Mutating a minibinder against thioredoxin

The target is thioredoxin from the Cyanobacteriota/Melainabacteria group.

Target sequence: MIKEINSENFAEEVLYSELPVVVDFNAKWCGPCRKMMPMLEELSETYSDKVKFVKVDADNNRELLTQYSVSGLPSLLVFKNSESVERMAGVMPKSTIVSNIEKYI

Starting binder sequence: SENEVEIYRIFNKSLNAVAKAKSFEEKIRIREEMRRKLKKYKENPDYRELYEIADNILLEELLKGKLDKEAVRRARKRLVKAALEHAKEMKARQ

Every structure and every effect on binding described here is a computational prediction, not a measurement.

Round 1 makes L84→V in helix 4 of the binder, and the mutation is predicted to weaken binding. In the starting design, which is the first template, L84 rests against target E12 and Y16. With valine there is no reliable placement of the binder, so new contacts cannot be read. The shorter side chain may fail to reach those two residues.

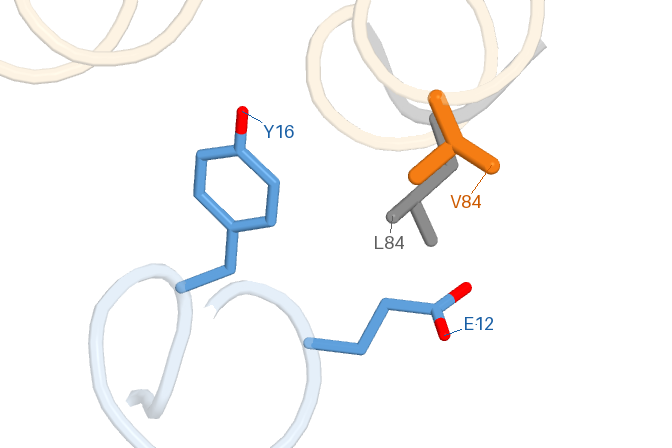
L84→V beside target E12 and Y16, with the old side chain in gray, the new one in orange and target residues in blue. Dashes in these pictures mark polar contacts in a single prediction; a bond that most other predictions lack is treated as absent in the text.

Round 2 tries V5→L in helix 1, which comes out behind in the prediction. Binder V5 sits against target L15 and Y16, whereas the leucine variant has no dependable docking arrangement. Both side chains are hydrophobic, so the extra length or different branching is the likelier problem.

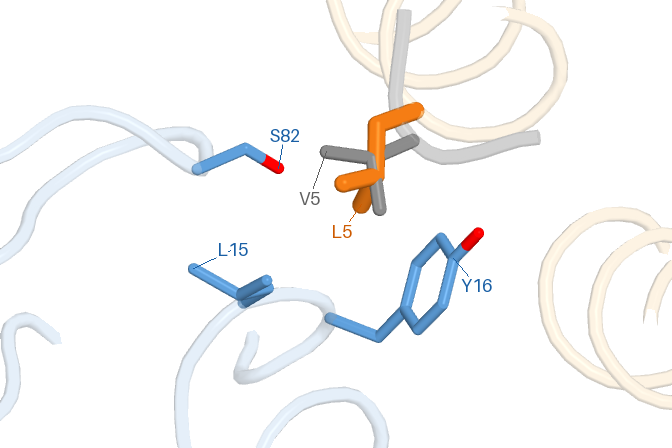
V5→L with target L15, Y16 and S82.

In round 3, Y8→F in helix 1 is predicted to strengthen binding. Either ring lies against target Y16, so the contacts alone do not explain the gain. The mutation removes only a hydroxyl, and one possibility is that this polar group is awkward to accommodate at the interface. F8 enters the template.

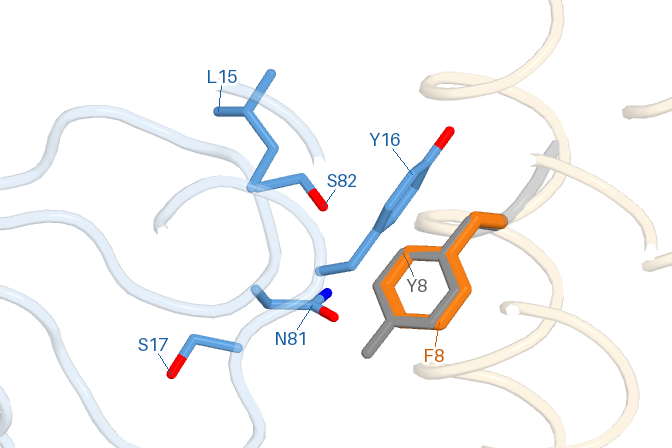
Y8→F among target L15, Y16, S17, N81 and S82.

Round 4 tests V5→Q, and the variant is predicted to bind worse. Valine's contact with target L15 and Y16 is largely nonpolar, while glutamine is longer and ends in a polar amide. The modelled complex is uncertain, but together with leucine this result suggests a preference for a compact side chain. V5 stays.

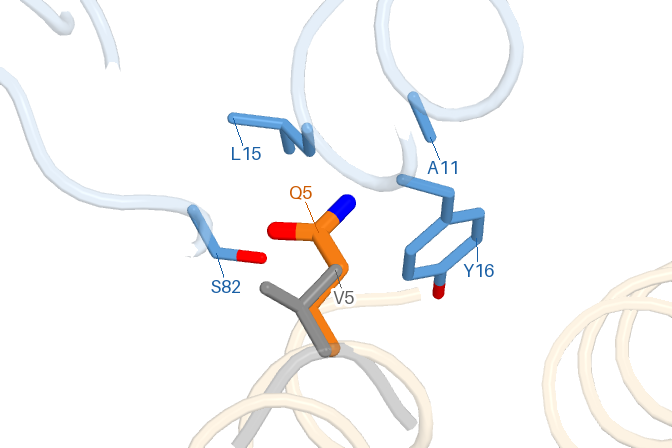
V5→Q with target A11, L15, Y16 and S82.

Round 5 introduces E4→W in helix 1, which is predicted to be very harmful. Binder E4 only grazes target Y16, and with tryptophan the binder cannot be placed with confidence. So light a contact hardly explains the loss. The bulky ring may obstruct the target's approach, or the glutamate's charge may matter indirectly.

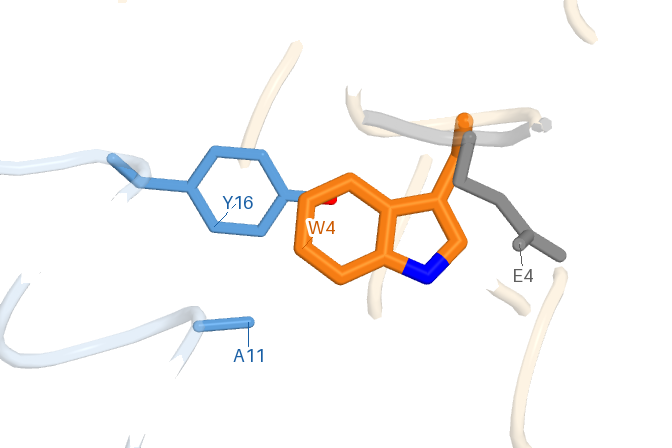
E4→W laid onto the earlier design's pose, with target A11 and Y16.

Round 6, F8→M, comes out far behind in the prediction. The template's phenyl ring presses against target Y16, but the methionine variant settles into no trustworthy pose. Methionine keeps the hydrophobic character while giving up the flat, rigid ring, which suggests that aromatic shape matters next to this tyrosine. The template keeps F8.

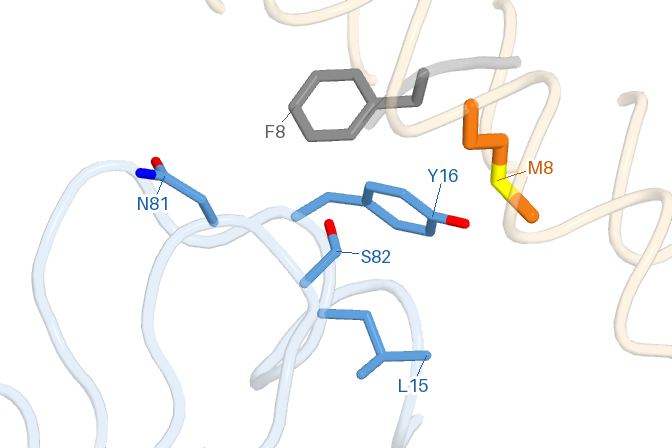
F8→M with target L15, Y16, N81 and S82.

Round 7 makes R9→L in helix 1, and this design is predicted to bind better. Binder R9 lies against target S82 and E83, forming a salt bridge with the latter, whereas leucine meets target L15. The surrounding contacts shift too. Binder V5 leaves target L15 and Y16 for A11, and binder N12 now directs its hydrogen bond to the backbone of target N81. Binder R76 gains hydrogen bonds to the target's L15 backbone and to S82. The leucine pairing and the rearranged hydrogen bonds plausibly outweigh the lost salt bridge, and L9 is carried forward.

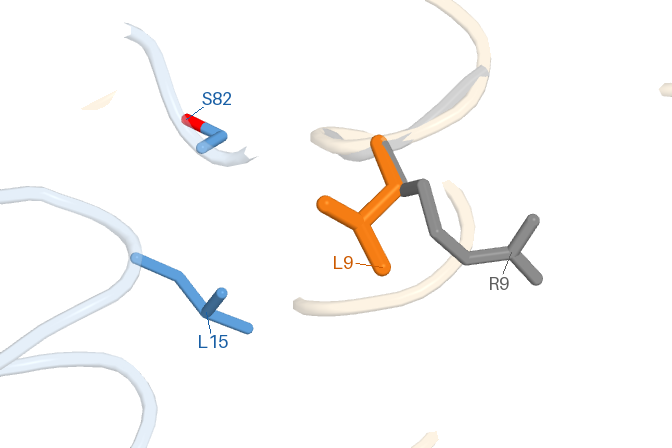
R9→L, with the old binder laid onto the new pose, beside target L15 and S82.

Round 8 combines E4→F/V5→W, and the pair is predicted to weaken binding greatly. In the template, E4 skims target Y16 and V5 fits against target A11. With two adjacent aromatic rings, the binder's position becomes uncertain. Crowding is a reasonable guess, although the effect cannot be assigned to either mutation. Neither is kept.

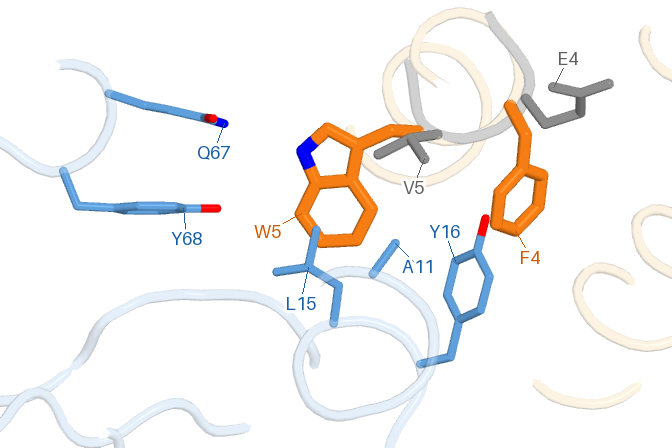
E4→F/V5→W laid onto the earlier design's pose, with target A11, L15, Y16, Q67 and Y68.

In round 9, R76→H in helix 4 is predicted to be very harmful. The arginine makes hydrogen bonds to the backbone of target L15 and S17, and to target S82. The histidine variant yields no convincing complex. Arginine carries several hydrogen bond donors at the end of a long chain, and a short imidazole probably cannot span the same partners.

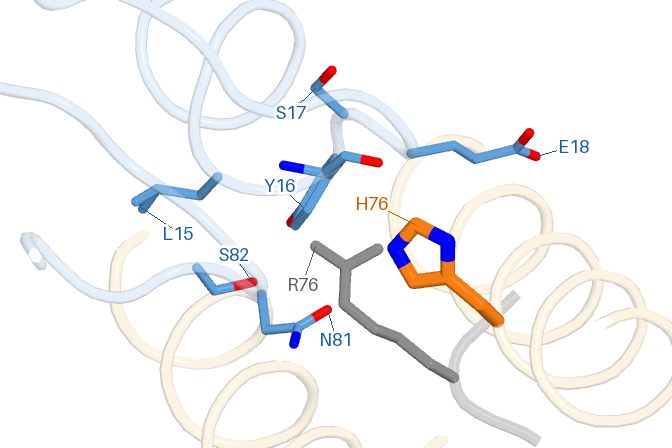
R76→H with target L15, Y16, S17, E18, N81 and S82.

Round 10 pairs N16→M/L63→K, in helices 1 and 3, and comes out ahead in the prediction. Binder N16 has no persistent contact with the target, while M16 just brushes target N81. Position 63 makes no lasting contact as either leucine or lysine. Methionine may extend the edge of the interface, and lysine may affect the binder's own surface, but the contacts explain little and neither mutation is isolated. Both join the template.

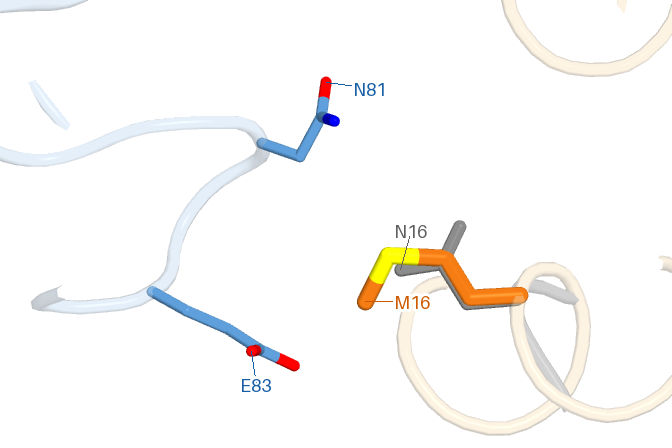
N16→M with target N81 and E83.

Round 11 tests N12→F/A83→L, in helices 1 and 4, and the variant is predicted to bind far worse. Binder N12 hydrogen bonds to the backbone of target N81, whereas the phenyl ring can only lean against that residue. At binder position 83, leucine turns a faint touch on target Y16 into fuller packing. Elsewhere, binder V5 loses target A11, and R76 loses its hydrogen bonds to the target's L15 backbone and S82. The added bulk seems to come at the expense of well-placed polar contacts.

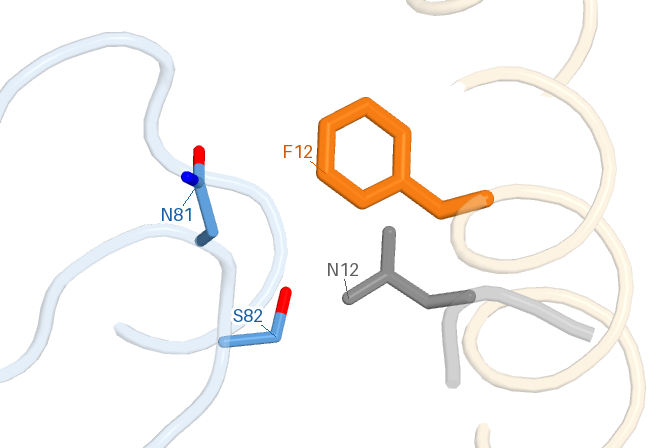
N12→F beside target N81 and S82.

Round 12 takes A83→L alone, which is predicted to weaken binding. Leucine again lies against target Y16, which alanine scarcely reaches, and binder R76 gains contact with target N81. These additions do not explain the decline, and they show that more contact need not mean a better prediction. The loss is smaller than in round 11, suggesting that N12→F adds damage of its own there. A83 stays.

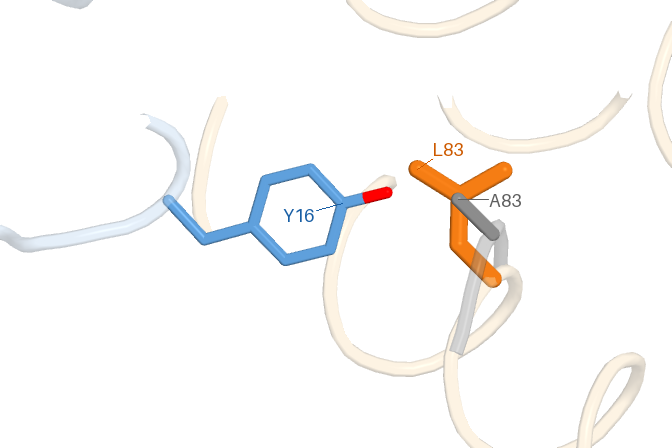
A83→L beside target Y16.

Round 13 applies R76→H to the template that now carries M16 and K63, and it comes out far behind in the prediction. This time the contacts can be read: histidine hydrogen bonds to the backbone of target Y16 and sits against target E18. Arginine's bonds to target L15, S17 and S82 are gone. This supports the idea that arginine's value lies in tying together two separate stretches of the target chain.

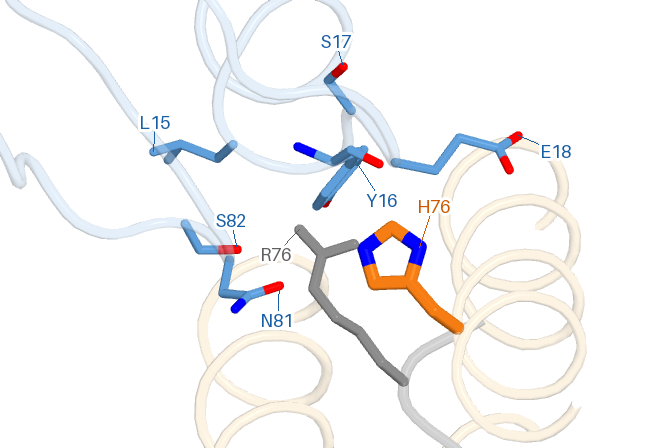
R76→H among target L15, Y16, S17, E18, N81 and S82.

With E4→W/V5→M in round 14, the design is predicted to bind much worse. The template has E4 at the fringe of target Y16 and V5 against target A11, while the variant has no reliable pose. Both side chains grow, as in round 8, so crowding again seems possible. E4→W is predicted to be harmful by itself on an earlier template, but methionine's share is unknown.

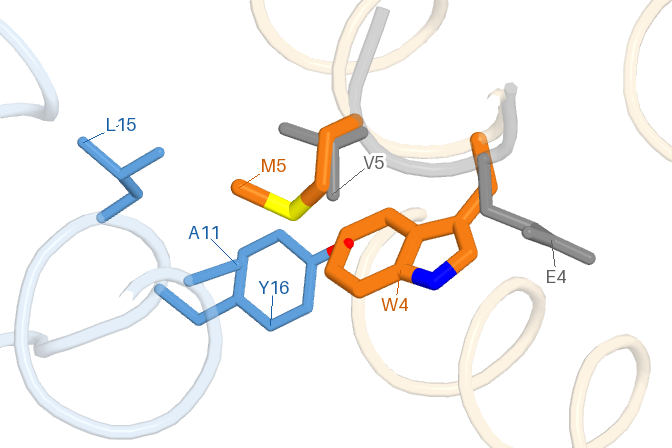
E4→W/V5→M laid onto the earlier design's pose, with target A11, L15 and Y16.

Round 15 joins R76→H/A83→L, a combination predicted to weaken binding sharply. It replaces both the arginine that links target L15, S17 and S82 and the alanine at the edge of target Y16. The resulting complex is too uncertain to interpret. Each mutation alone falls behind this same template, and there is no sign that one compensates for the other.

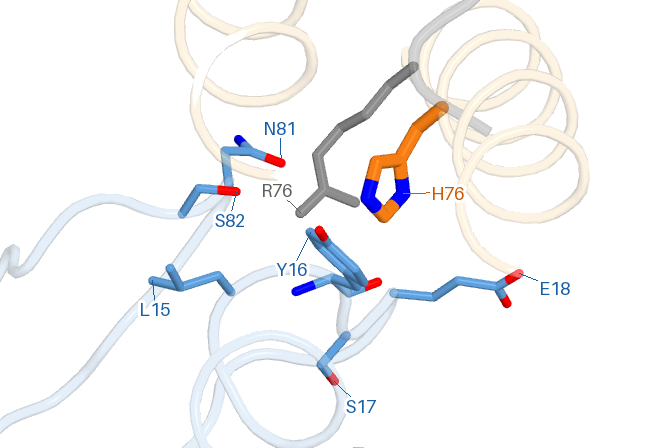
R76→H shown with target L15, Y16, S17, E18, N81 and S82.

Round 16 makes V5→T, which is predicted to be harmful. Threonine touches target A11 just as valine does, so no lost partner accounts for the result. The two have nearly the same shape, with a hydroxyl in place of a methyl. Read alongside leucine and glutamine, this suggests that position 5 favors a side chain that is both compact and nonpolar.

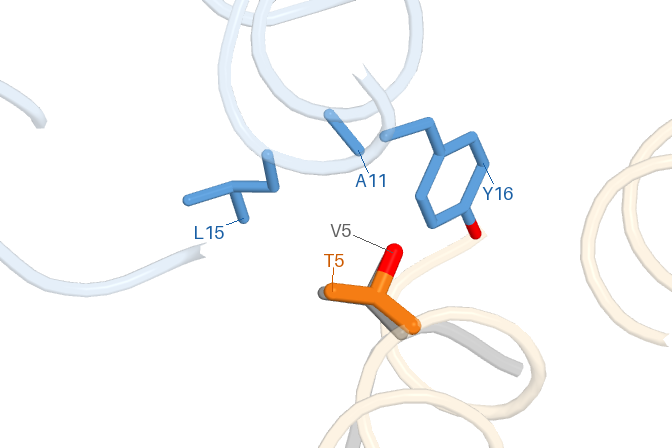
V5→T with target A11, L15 and Y16.

In round 17, V80→S in helix 4 is predicted to be helpful. Serine remains against target Y16, as valine does, and the differences appear nearby. Binder R73 gains contact with target E18, and binder R76 now rests against target N81 and hydrogen bonds to it. The smaller side chain may let helix 4 settle so that these arginines engage the target's loops more fully. S80 enters the template.

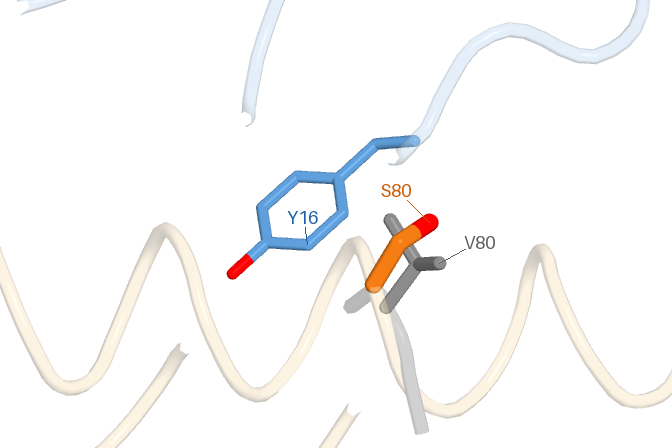
V80→S beside target Y16.

Round 18 tries F8→Y, restoring the starting residue, and comes out far behind in the prediction. Tyrosine keeps the contact with target Y16 and adds a hydrogen bond to target S82. However, binder V5, M16 and R73 lose their contacts with target A11, N81 and E18, respectively. Accommodating the hydroxyl may displace the binder, which would agree with round 3. F8 is retained.

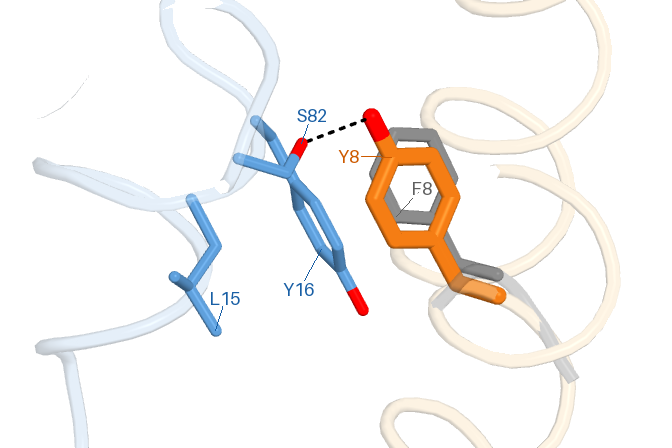
F8→Y with target L15, Y16 and S82.

The best design overall is the round 17 template, carrying Y8→F/R9→L/N16→M/L63→K/V80→S. It is predicted to bind far better than the starting design, and its interface is modelled with confidence.

Final binder sequence: SENEVEIFLIFNKSLMAVAKAKSFEEKIRIREEMRRKLKKYKENPDYRELYEIADNILLEELKKGKLDKEAVRRARKRLSKAALEHAKEMKARQ

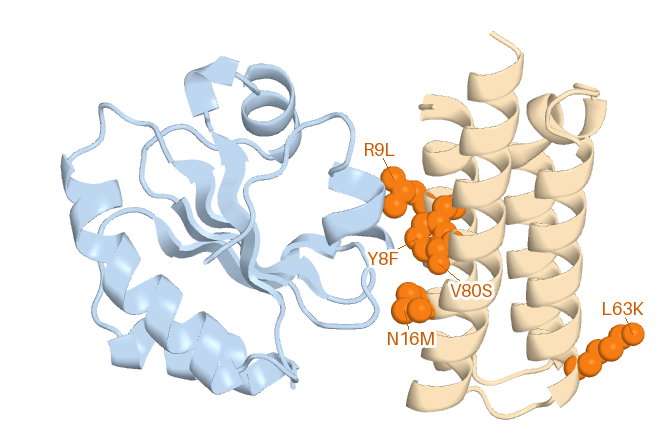
The whole final complex, with the target in pale blue, the binder in pale orange and side chains that differ from the start as orange spheres.

The predictions favor a binder that surrounds target Y16 and covers the nonpolar residues beside it. On helix 1, that means phenylalanine at position 8 against target Y16, leucine at 9 against target L15, and a compact, nonpolar valine at 5 against target A11. On helix 4, it means a small serine at 80 next to target Y16, alanine at 83, and a leucine at 84 long enough to reach target E12 and Y16.

Along the target's loops, the predictions favor polar side chains with the reach to meet their partners. Binder R76 is central, bonding to the backbone of target L15 and S17 as well as to N81 and S82. Binder N12 bonds to the backbone of target N81, with binder M16 resting on the same residue. Binder R73 and K77 form salt bridges with target E18, while binder K69 sits near the like charge of target K80, though none of these three positions is tested by mutation.

The changes to avoid, according to the predictions, are large aromatics at binder position 4, longer or polar residues at 5, a hydroxyl or a flexible chain at 8, histidine at 76, leucine at 83, valine at 84 and probably phenylalanine at 12. An extra local contact is not expected to help when it costs the binder its contacts elsewhere on the target.